The surface this binder covers is a patch of strands and flanking loops, rich in arginine and lysine and dotted with aromatic side chains. It belongs to an ATP-dependent DNA ligase family profile domain-containing protein from the TACK group, and the sequence used may be one domain of that protein. The binder, a 73-residue minibinder, meets it mainly through helices 1 and 3.

Target sequence: MQSALKEGHEGLMAKSMTSNYSIGARGKKWFKIKPADKLDVVIIAADWGSGRRVGWLSNYHLAVRDGETGEFLVIGKTFKGLTDVEFESITKRLLEIKTRDGRYTVYVKPAIVAEVAYNEIQKSPRYKSGFALRFARISRFRDDKGPEDAVTLQRLQQLYEKQFENKARLKLEESK

Starting binder: GELEDVIHKAEDMIYMLEDYFEDPIARDFYFRFKKILNQLESGEVEVTEEFLDEFDELFEKAEKRIEELEKNQ

Backbone model:
């Protein structure tokens, strides 16, 4: 019987904030009014841009480190958050640490750390990490950090579970 | 290989467009990429240079729409 009254009131806010459709695109309104969370990640690849970004690396592959194996595992990709000057600058840095080429993608030594703003961590089968960031965008590059300072997969899972626990509490409060 | 690379690129755009699903233009791109992904996974389409040119052009248009939506926040 606990918190039925509180959940009912916050349930209206939670429904408004999470949208009726749990598809990522529908969550944009809710995430715009909440301060974004941030993670330090490592760039392990980037894709060649097109259109106005022709000649620059873009769509950076954002990775966390597996604290058990040392492997870097992708948790998202983004081209958002950079100015044209920044695109040009990071392109030069990435090419200096390139390890190989794919058709669209340059793979790099895991050395460059970026602070990434995001709104939500979701489970995802598309990445070996099992997770994907929603609304990911580069906040800044962390020249003061190395790959050992990046968020671990284990920490990411804890953050994911915290999101789930918070969502479950809000639903219980709504039913009261 | 090349097929896997294109599939992953389509999946990336689909995932990105989910953030903009309230926009009808982005939603149209989402369904177009979903269709292409299904065709690639089923083998209904061959990854030719002509296909890649069309795919890359569509991809660029979708990126441009996302940029427009970001500027209008």
């Amino acid at each position: 019987m606990q918190s039925a009254l509180k959940e009912g009131h916050e349930g209206l806010m939670a429904k408004s904030m999470t949208s009726n459709y749990s598809i990522g695109a529908r969550g944009k309104k809710w995430f715009k009014i909440k301060p974004a969370d941030k993670l330090d990640v490592v760039i392990i690849a980037a894709d060649w841009g097109s259109g106005r970004r022709v000649g620059w690396l873009s769509n950076y592959h954002l990775a966390v480190r597996d604290g058990e194996t040392g492997e870097f595992l992708v948790i998202g990709k983004t081209f958002k958050g950079l100015t044209d000057v920044e695109f040009e600058s990071i392109t030069k840095r990435l090419l200096e640490i390139k390890t190989r080429d794919g058709r669209y993608t340059v793979y790099v030594k895991p050395a460059i750390v970026a602070e990434v703003a995001y709104n939500e961590i979701q489970k995802s089968p598309r990445y070996k990490s099992g997770f994907a960031l929603r609304f990911a965008r580069i906040s800044r590059f962390r020249d003061d950090k190395g790959p050992e300072d990046a968020v671990t997969l284990q920490r990411l899972q804890q953050l994911y579970e915290k999101q789930f626990e918070n969502k479950a509490r809000l639903k219980l409060e709504e039913s009261k | 290989g090349e097929l896997e690379d294109v599939i992953h690129k389509a999946e990336d755009m689909i995932y990105m467009l989910e953030d903009y699903f309230e926009d009808p233009i982005a939603r149209d791109f989402y369904f177009r990429f979903k269709k292409i992904l299904n065709q690639l996974e089923s083998g209904e389409v061959e990854v030719t240079e002509e296909f890649l040119d069309e795919f890359d052009e569509l991809f660029e248009k979708a990126e441009k729409r996302i940029e427009e939506l970001e500027k209008n926040q």

Nothing here is measured: all structures and outcomes come from computational prediction. Each round makes one or two replacements in the parent, meaning the best design so far, and is judged against it.

Would the E63Q variant bind the target better or worse than the parent? Binder Glu63, on helix 3, hydrogen-bonds to target Ser50 and rests against Phe79.

Neither; predicted binding is about the same, and the parent stays. The binder shifts, and Gln63 keeps the Phe79 contact without the hydrogen bond, which suggests that this bond contributes little.

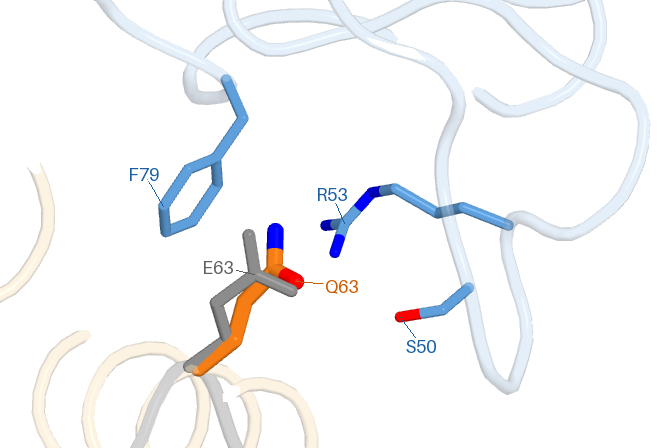
E63Q near target Ser50, Arg53 and Phe79, with the old side chain gray, the new one orange and target residues blue. These views use one predicted model apiece and draw its polar contacts as dashes; the description keeps to bonds found in a majority of the models.

Is F21L positive, negative or null for affinity? Binder Phe21 lies in a loop and makes no consistent contact with the target.

Most likely null, by the prediction, so Phe21 remains. The pose moves, but leucine finds no lasting partner either, so there is probably little to gain or lose.

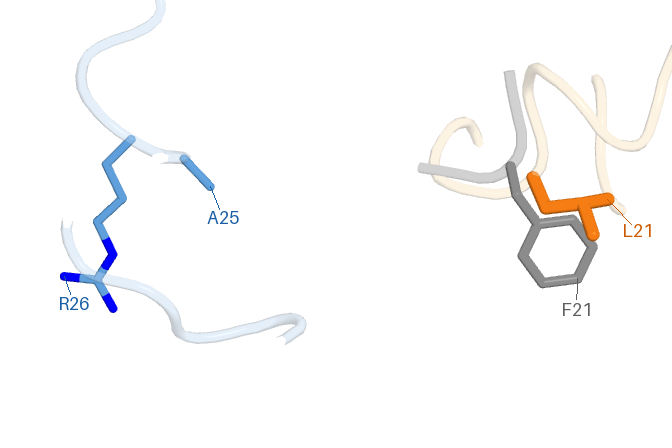
F21L with target Ala25 and Arg26.

Does E18L make this a weaker binder? Glu18, on binder helix 1, forms a salt bridge with target Arg134.

No, modelled binding is essentially unchanged, and the parent stands. Leu18 trades the bridge for contact with target Glu10, while binder Tyr15 stops packing against Arg134. The new contact may offset the losses, or the bridge may be worth little.

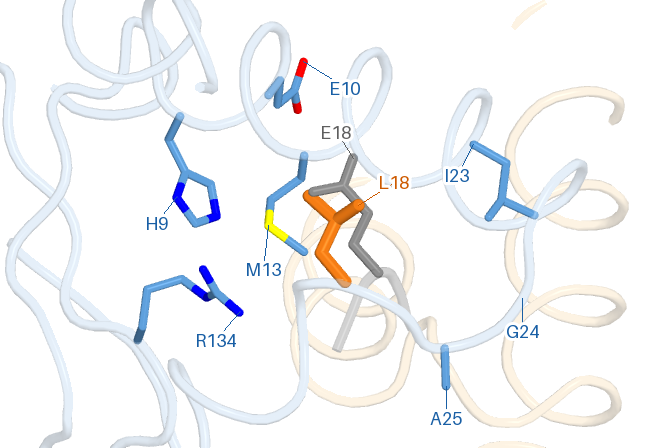
E18L among target residues including Glu10, Ile23 and Arg134.

What consequence does E11W have for binding? Binder Glu11, on helix 1, has a backbone hydrogen bond with target Arg126.

None of note is predicted, and the replacement is dropped. Trp11 lies against Arg126, but binder Tyr15 loses its packing with target Ala132 and Arg134, possibly cancelling any benefit from the large ring.

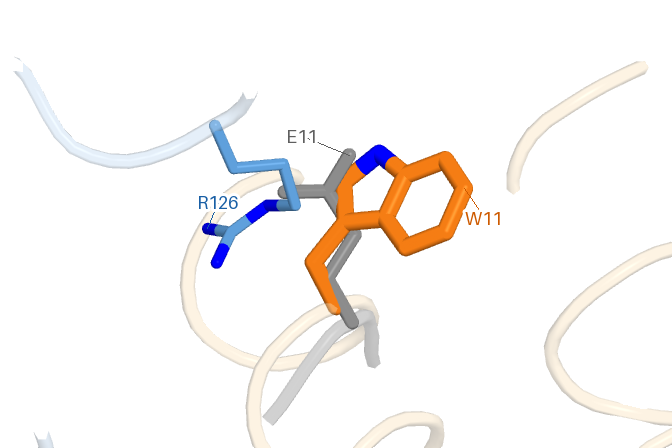
E11W beside target Arg126.

After E67F, does the binder hold the target more or less avidly? Its Glu67, on helix 3, forms salt bridges with target Arg52 and Arg53 and packs against the latter.

Apparently neither; computed binding looks unchanged, so Glu67 stays. Phe67 touches target Arg53 and Phe79, and this aromatic packing may roughly repay the lost charge pairs.

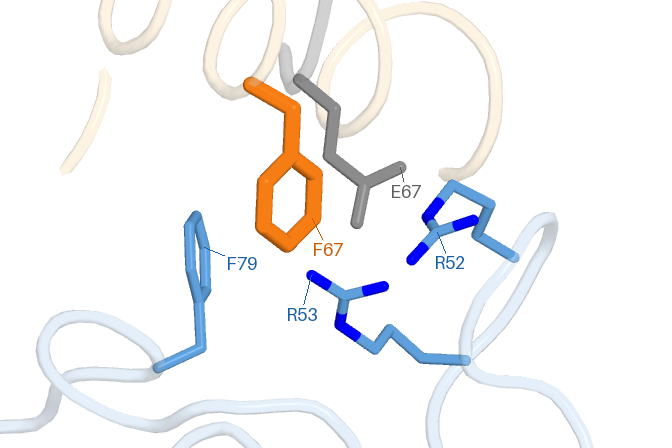
E67F with target Arg52, Arg53 and Phe79.

Would D56E make the binder better? Asp56, on binder helix 3, touches target Tyr104 and hydrogen-bonds to it.

Probably not; the prediction looks unchanged, and the parent is retained. The longer Glu56 keeps both interactions and adds a salt bridge to target Arg103. Surface charge pairs often barely repay the cost of shedding water and ordering flexible side chains, which may apply here.

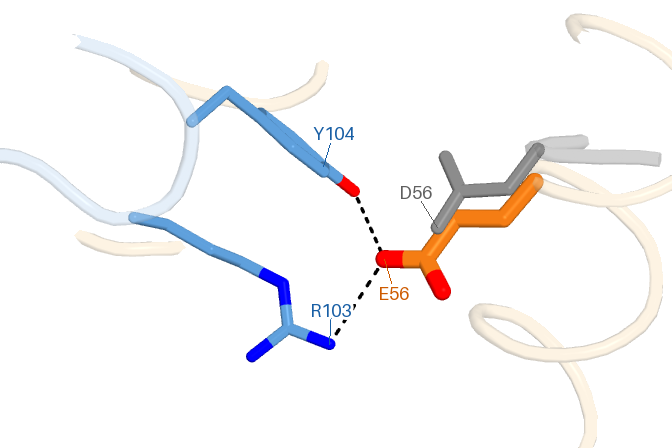
D56E beside target Arg103 and Tyr104.

Would the E11Q variant bind better or worse than the parent? Binder Glu11 again starts with its backbone hydrogen bond to target Arg126.

Neither; it is expected to bind about as well and is not kept. Gln11 leans on Arg126, and binder His8 picks up a backbone hydrogen bond to that arginine. With tryptophan also tolerated, position 11 seems not to need its charge.

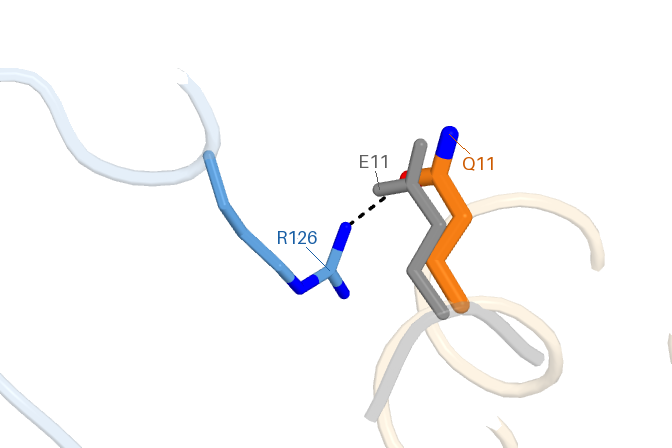
E11Q next to target Arg126.

Are Y15F and E70D together positive, negative or null for affinity? Binder Tyr15, on helix 1, contacts target Arg126, Ala132 and Arg134, with a backbone hydrogen bond to Arg134. Binder Glu70, on helix 3, rests against target Lys80.

Positive, the prediction says, and both enter the parent. In a shifted pose, Phe15 keeps the tyrosine's contacts, and Asp70 forms a salt bridge with Lys80. Removing a hydroxyl from a packed ring could help, as could the new charge pair, but neither replacement is tested alone.

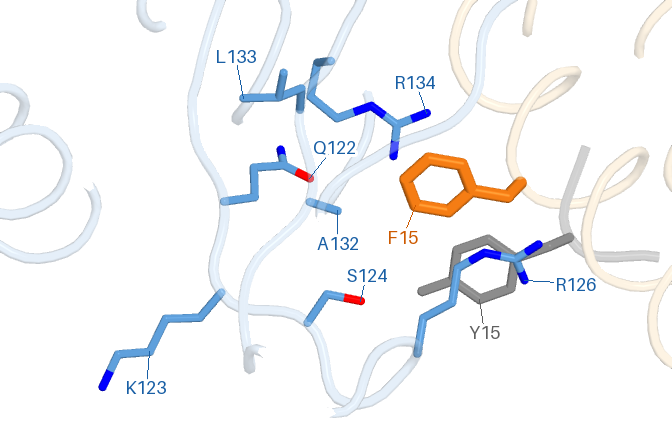
Y15F among target residues including Arg126, Ala132 and Arg134.

Does D19A make this a weaker binder or a stronger one? Binder Asp19, on helix 1, pairs with the charge of target Arg134 and touches Phe135.

A weaker one, as modelled, so Asp19 stays. Alanine still reaches Phe135 but cannot form the salt bridge, the likely source of the loss.

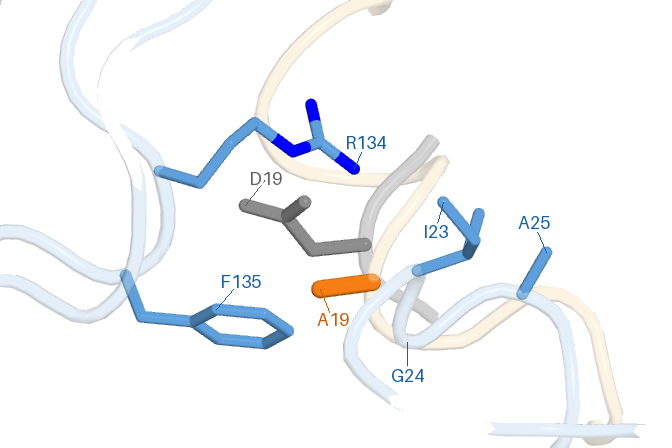
D19A with target Ile23, Arg134 and Phe135.

What consequence does D5A have for binding? In the current parent, Asp5 on helix 1 hydrogen-bonds to the backbone of target Arg103.

Predicted binding becomes stronger, and Ala5 is carried forward. The binder resettles with the new methyl group against target Arg103 and Tyr104. Alanine favors a helix and is easier to bury than a carboxylate, and either property could outweigh the lost bond.

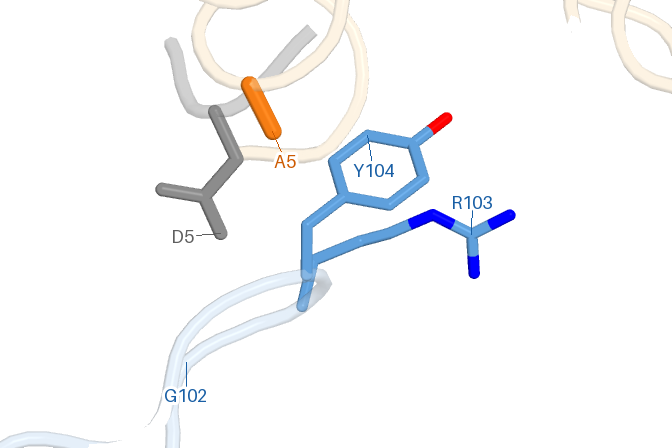
D5A beside target Gly102, Arg103 and Tyr104.

After H8E, does the binder hold the target more or less avidly? Its His8, on helix 1, has no regular partner on the target.

More avidly, it seems from the model, and Glu8 joins the parent. It forms a salt bridge with target Lys77, so the gain plausibly comes from giving an idle position a charge that complements this basic surface.

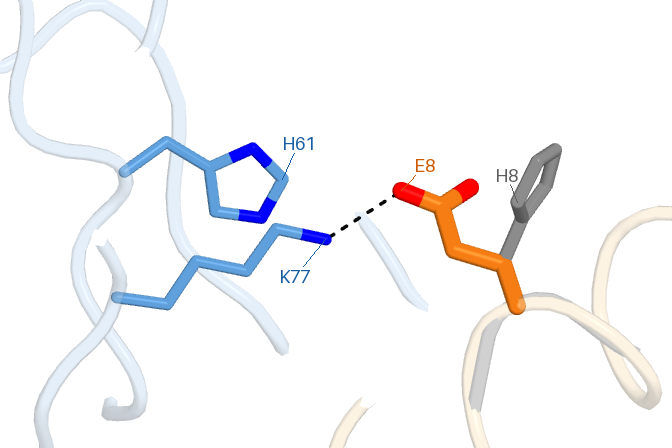
H8E near target His61 and Lys77, with the old binder laid onto the new pose.

Would M16F make the binder better, or not? Binder Met16, on helix 1, lies against target Phe79.

Probably better, according to the prediction, and the parent takes on Phe16. The ring contacts target Asn59 and Lys77 as well as Phe79. Binder Asp12 gains a hydrogen bond to Asn59, while binder Glu63 gains contact with Phe79 and loses a salt bridge it has in the parent with target Arg53. A broad, rigid ring likely fills this space better than methionine.

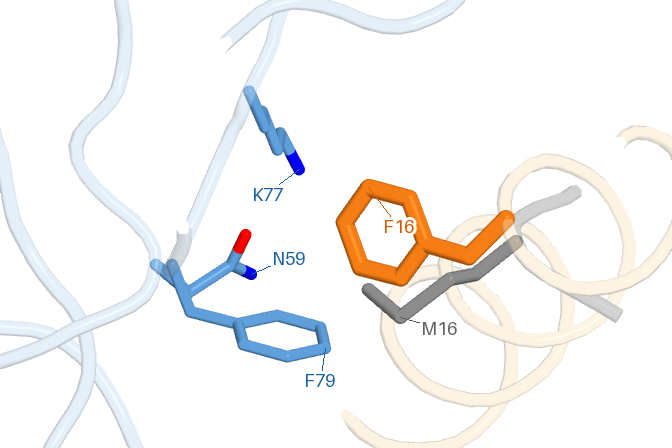
M16F with target Asn59, Lys77 and Phe79.

Would a variant with K9H and E18D bind better or worse than the parent? On binder helix 1, Lys9 lies against target Tyr104, and Glu18 bridges to target Arg134.

Far worse, by the prediction, and neither is kept. The binder cannot be placed reliably on the target, so contacts offer no explanation, and this round alone cannot separate the two replacements.

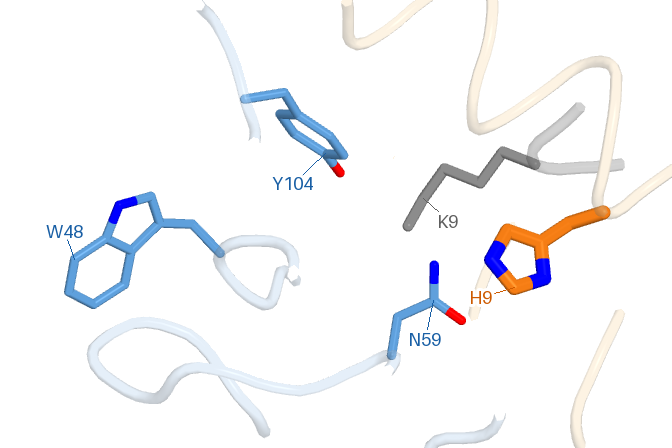
K9H with target Trp48, Asn59 and Tyr104.

Are K9H and D19E together positive, negative or null for affinity? Binder Lys9 contacts target Tyr104. Binder Asp19 now touches target Arg134 and Phe135, with a salt bridge to the first and a hydrogen bond to the backbone of the second.

Strongly negative in the model, so the parent stands. The pose shifts, His9 meets target Asp47 and Tyr104, and Glu19 bridges to target Lys80 while still touching Phe135. Binder Ala5 loses its packing with target Arg103, as does binder Tyr20 with Phe135. Either replacement could be responsible.

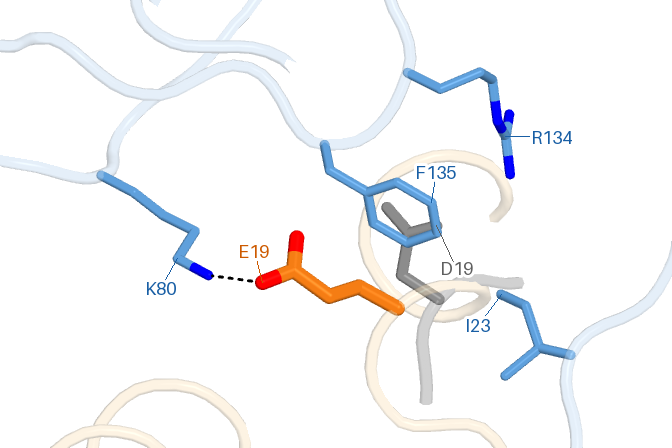
D19E with target Ile23, Lys80, Arg134 and Phe135.

Does D19E alone weaken or strengthen binding? Binder Asp19 starts from the same contacts with target Arg134 and Phe135.

It weakens predicted binding and is discarded. Glu19 keeps both interactions with Phe135 but pairs with target Lys80 instead of Arg134. In the altered pose, binder Asp70 loses its own bridge to Lys80, and binder Tyr20 leaves Phe135. Since alanine also gives up Arg134, this position appears to need both the charge and the short reach of aspartate.

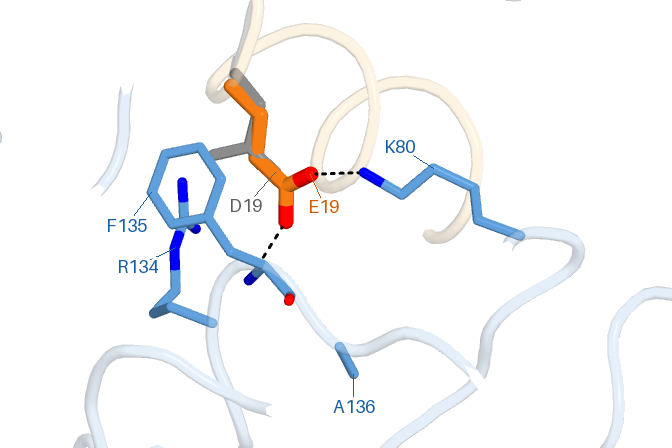
D19E among target Lys80, Arg134, Phe135 and Ala136.

What consequence does K9H have by itself? The parent's Lys9 rests on the ring of target Tyr104.

Computed binding becomes far weaker, and Lys9 stays. The binder moves, and His9 only grazes target Asp47 and Tyr104. Lysine's long, flexible chain probably fits against the tyrosine in a way histidine cannot, and its charge may also help near Asp47. This replacement could by itself account for the large losses in both paired rounds that include it.

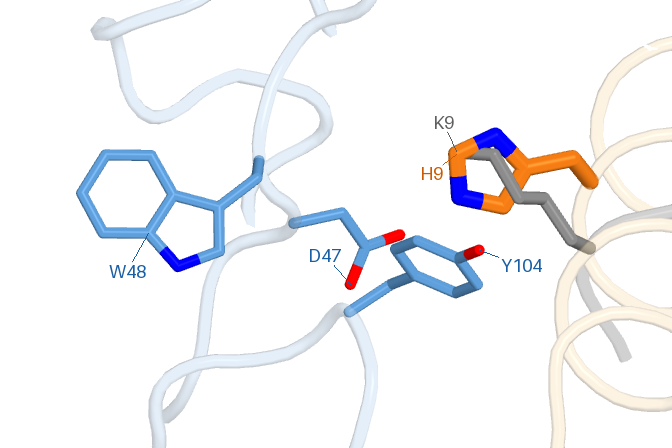
K9H beside target Asp47, Trp48 and Tyr104.

After D12L, does the binder hold the target more or less avidly? Its Asp12, on helix 1, sits near the like charge of target Asp47, hydrogen-bonds to Asn59, packs against Lys77 and forms salt bridges with Lys77 and Arg126.

Far less avidly, the model suggests, so Asp12 remains. No trustworthy pose emerges to show what leucine touches. Losing the polar network presumably costs much more than is gained by relieving any repulsion from Asp47.

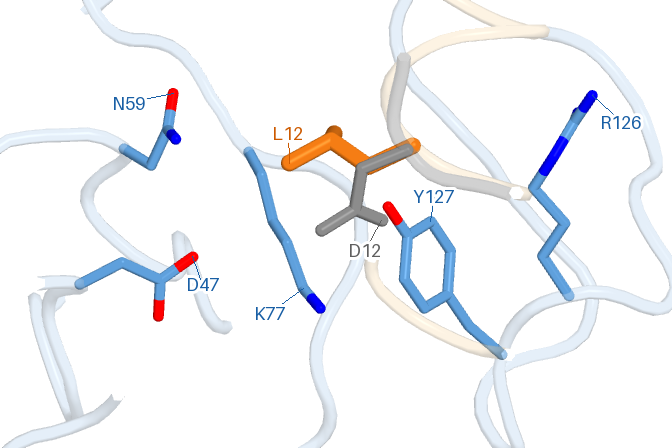
D12L with target Asp47, Asn59, Lys77 and Arg126.

Which design comes out best overall? It carries D5A, H8E, Y15F, M16F and E70D, has a confidently modelled interface, and is predicted to bind far better than the starting binder.

Final binder: GELEAVIEKAEDMIFFLEDYFEDPIARDFYFRFKKILNQLESGEVEVTEEFLDEFDELFEKAEKRIEELDKNQ

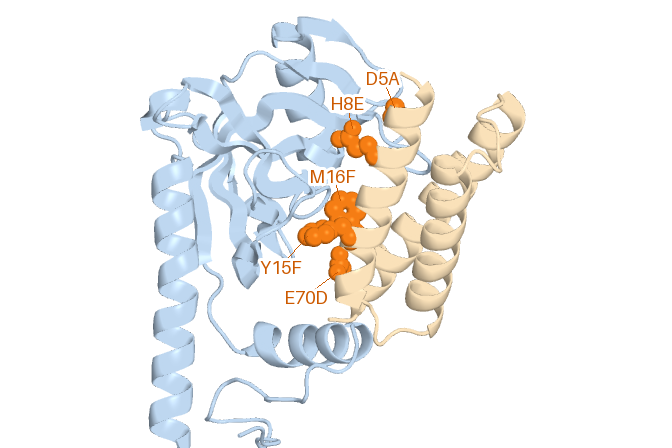
The whole final complex, with the target pale blue, the binder pale orange and side chains that differ from the start as orange spheres.

What does this target want from a binder? The predictions favor a helix 1 that combines well-placed acids with close packing. Binder Glu8 and Asp12 pair with target Lys77, Asp12 also reaches target Arg126, and binder Asp19 pairs with target Arg134. For packing, they favor a small Ala5 against target Arg103, a long Lys9 against target Tyr104, and an aromatic Phe16 against target Asn59, Lys77 and Phe79. Binder Phe15, beside target Ala132, and binder Asp70, bridging to target Lys80, are supported only as a pair.

The predictions argue against histidine at binder position 9, leucine in the polar network at 12, and either trimming or lengthening the aspartate at 19. The single replacements tried at 11, 18, 21, 56, 63 and 67 make little difference, even when they add or remove a salt bridge. On this basic surface, the modelled value of an acid depends on where it sits and which partner it can reach.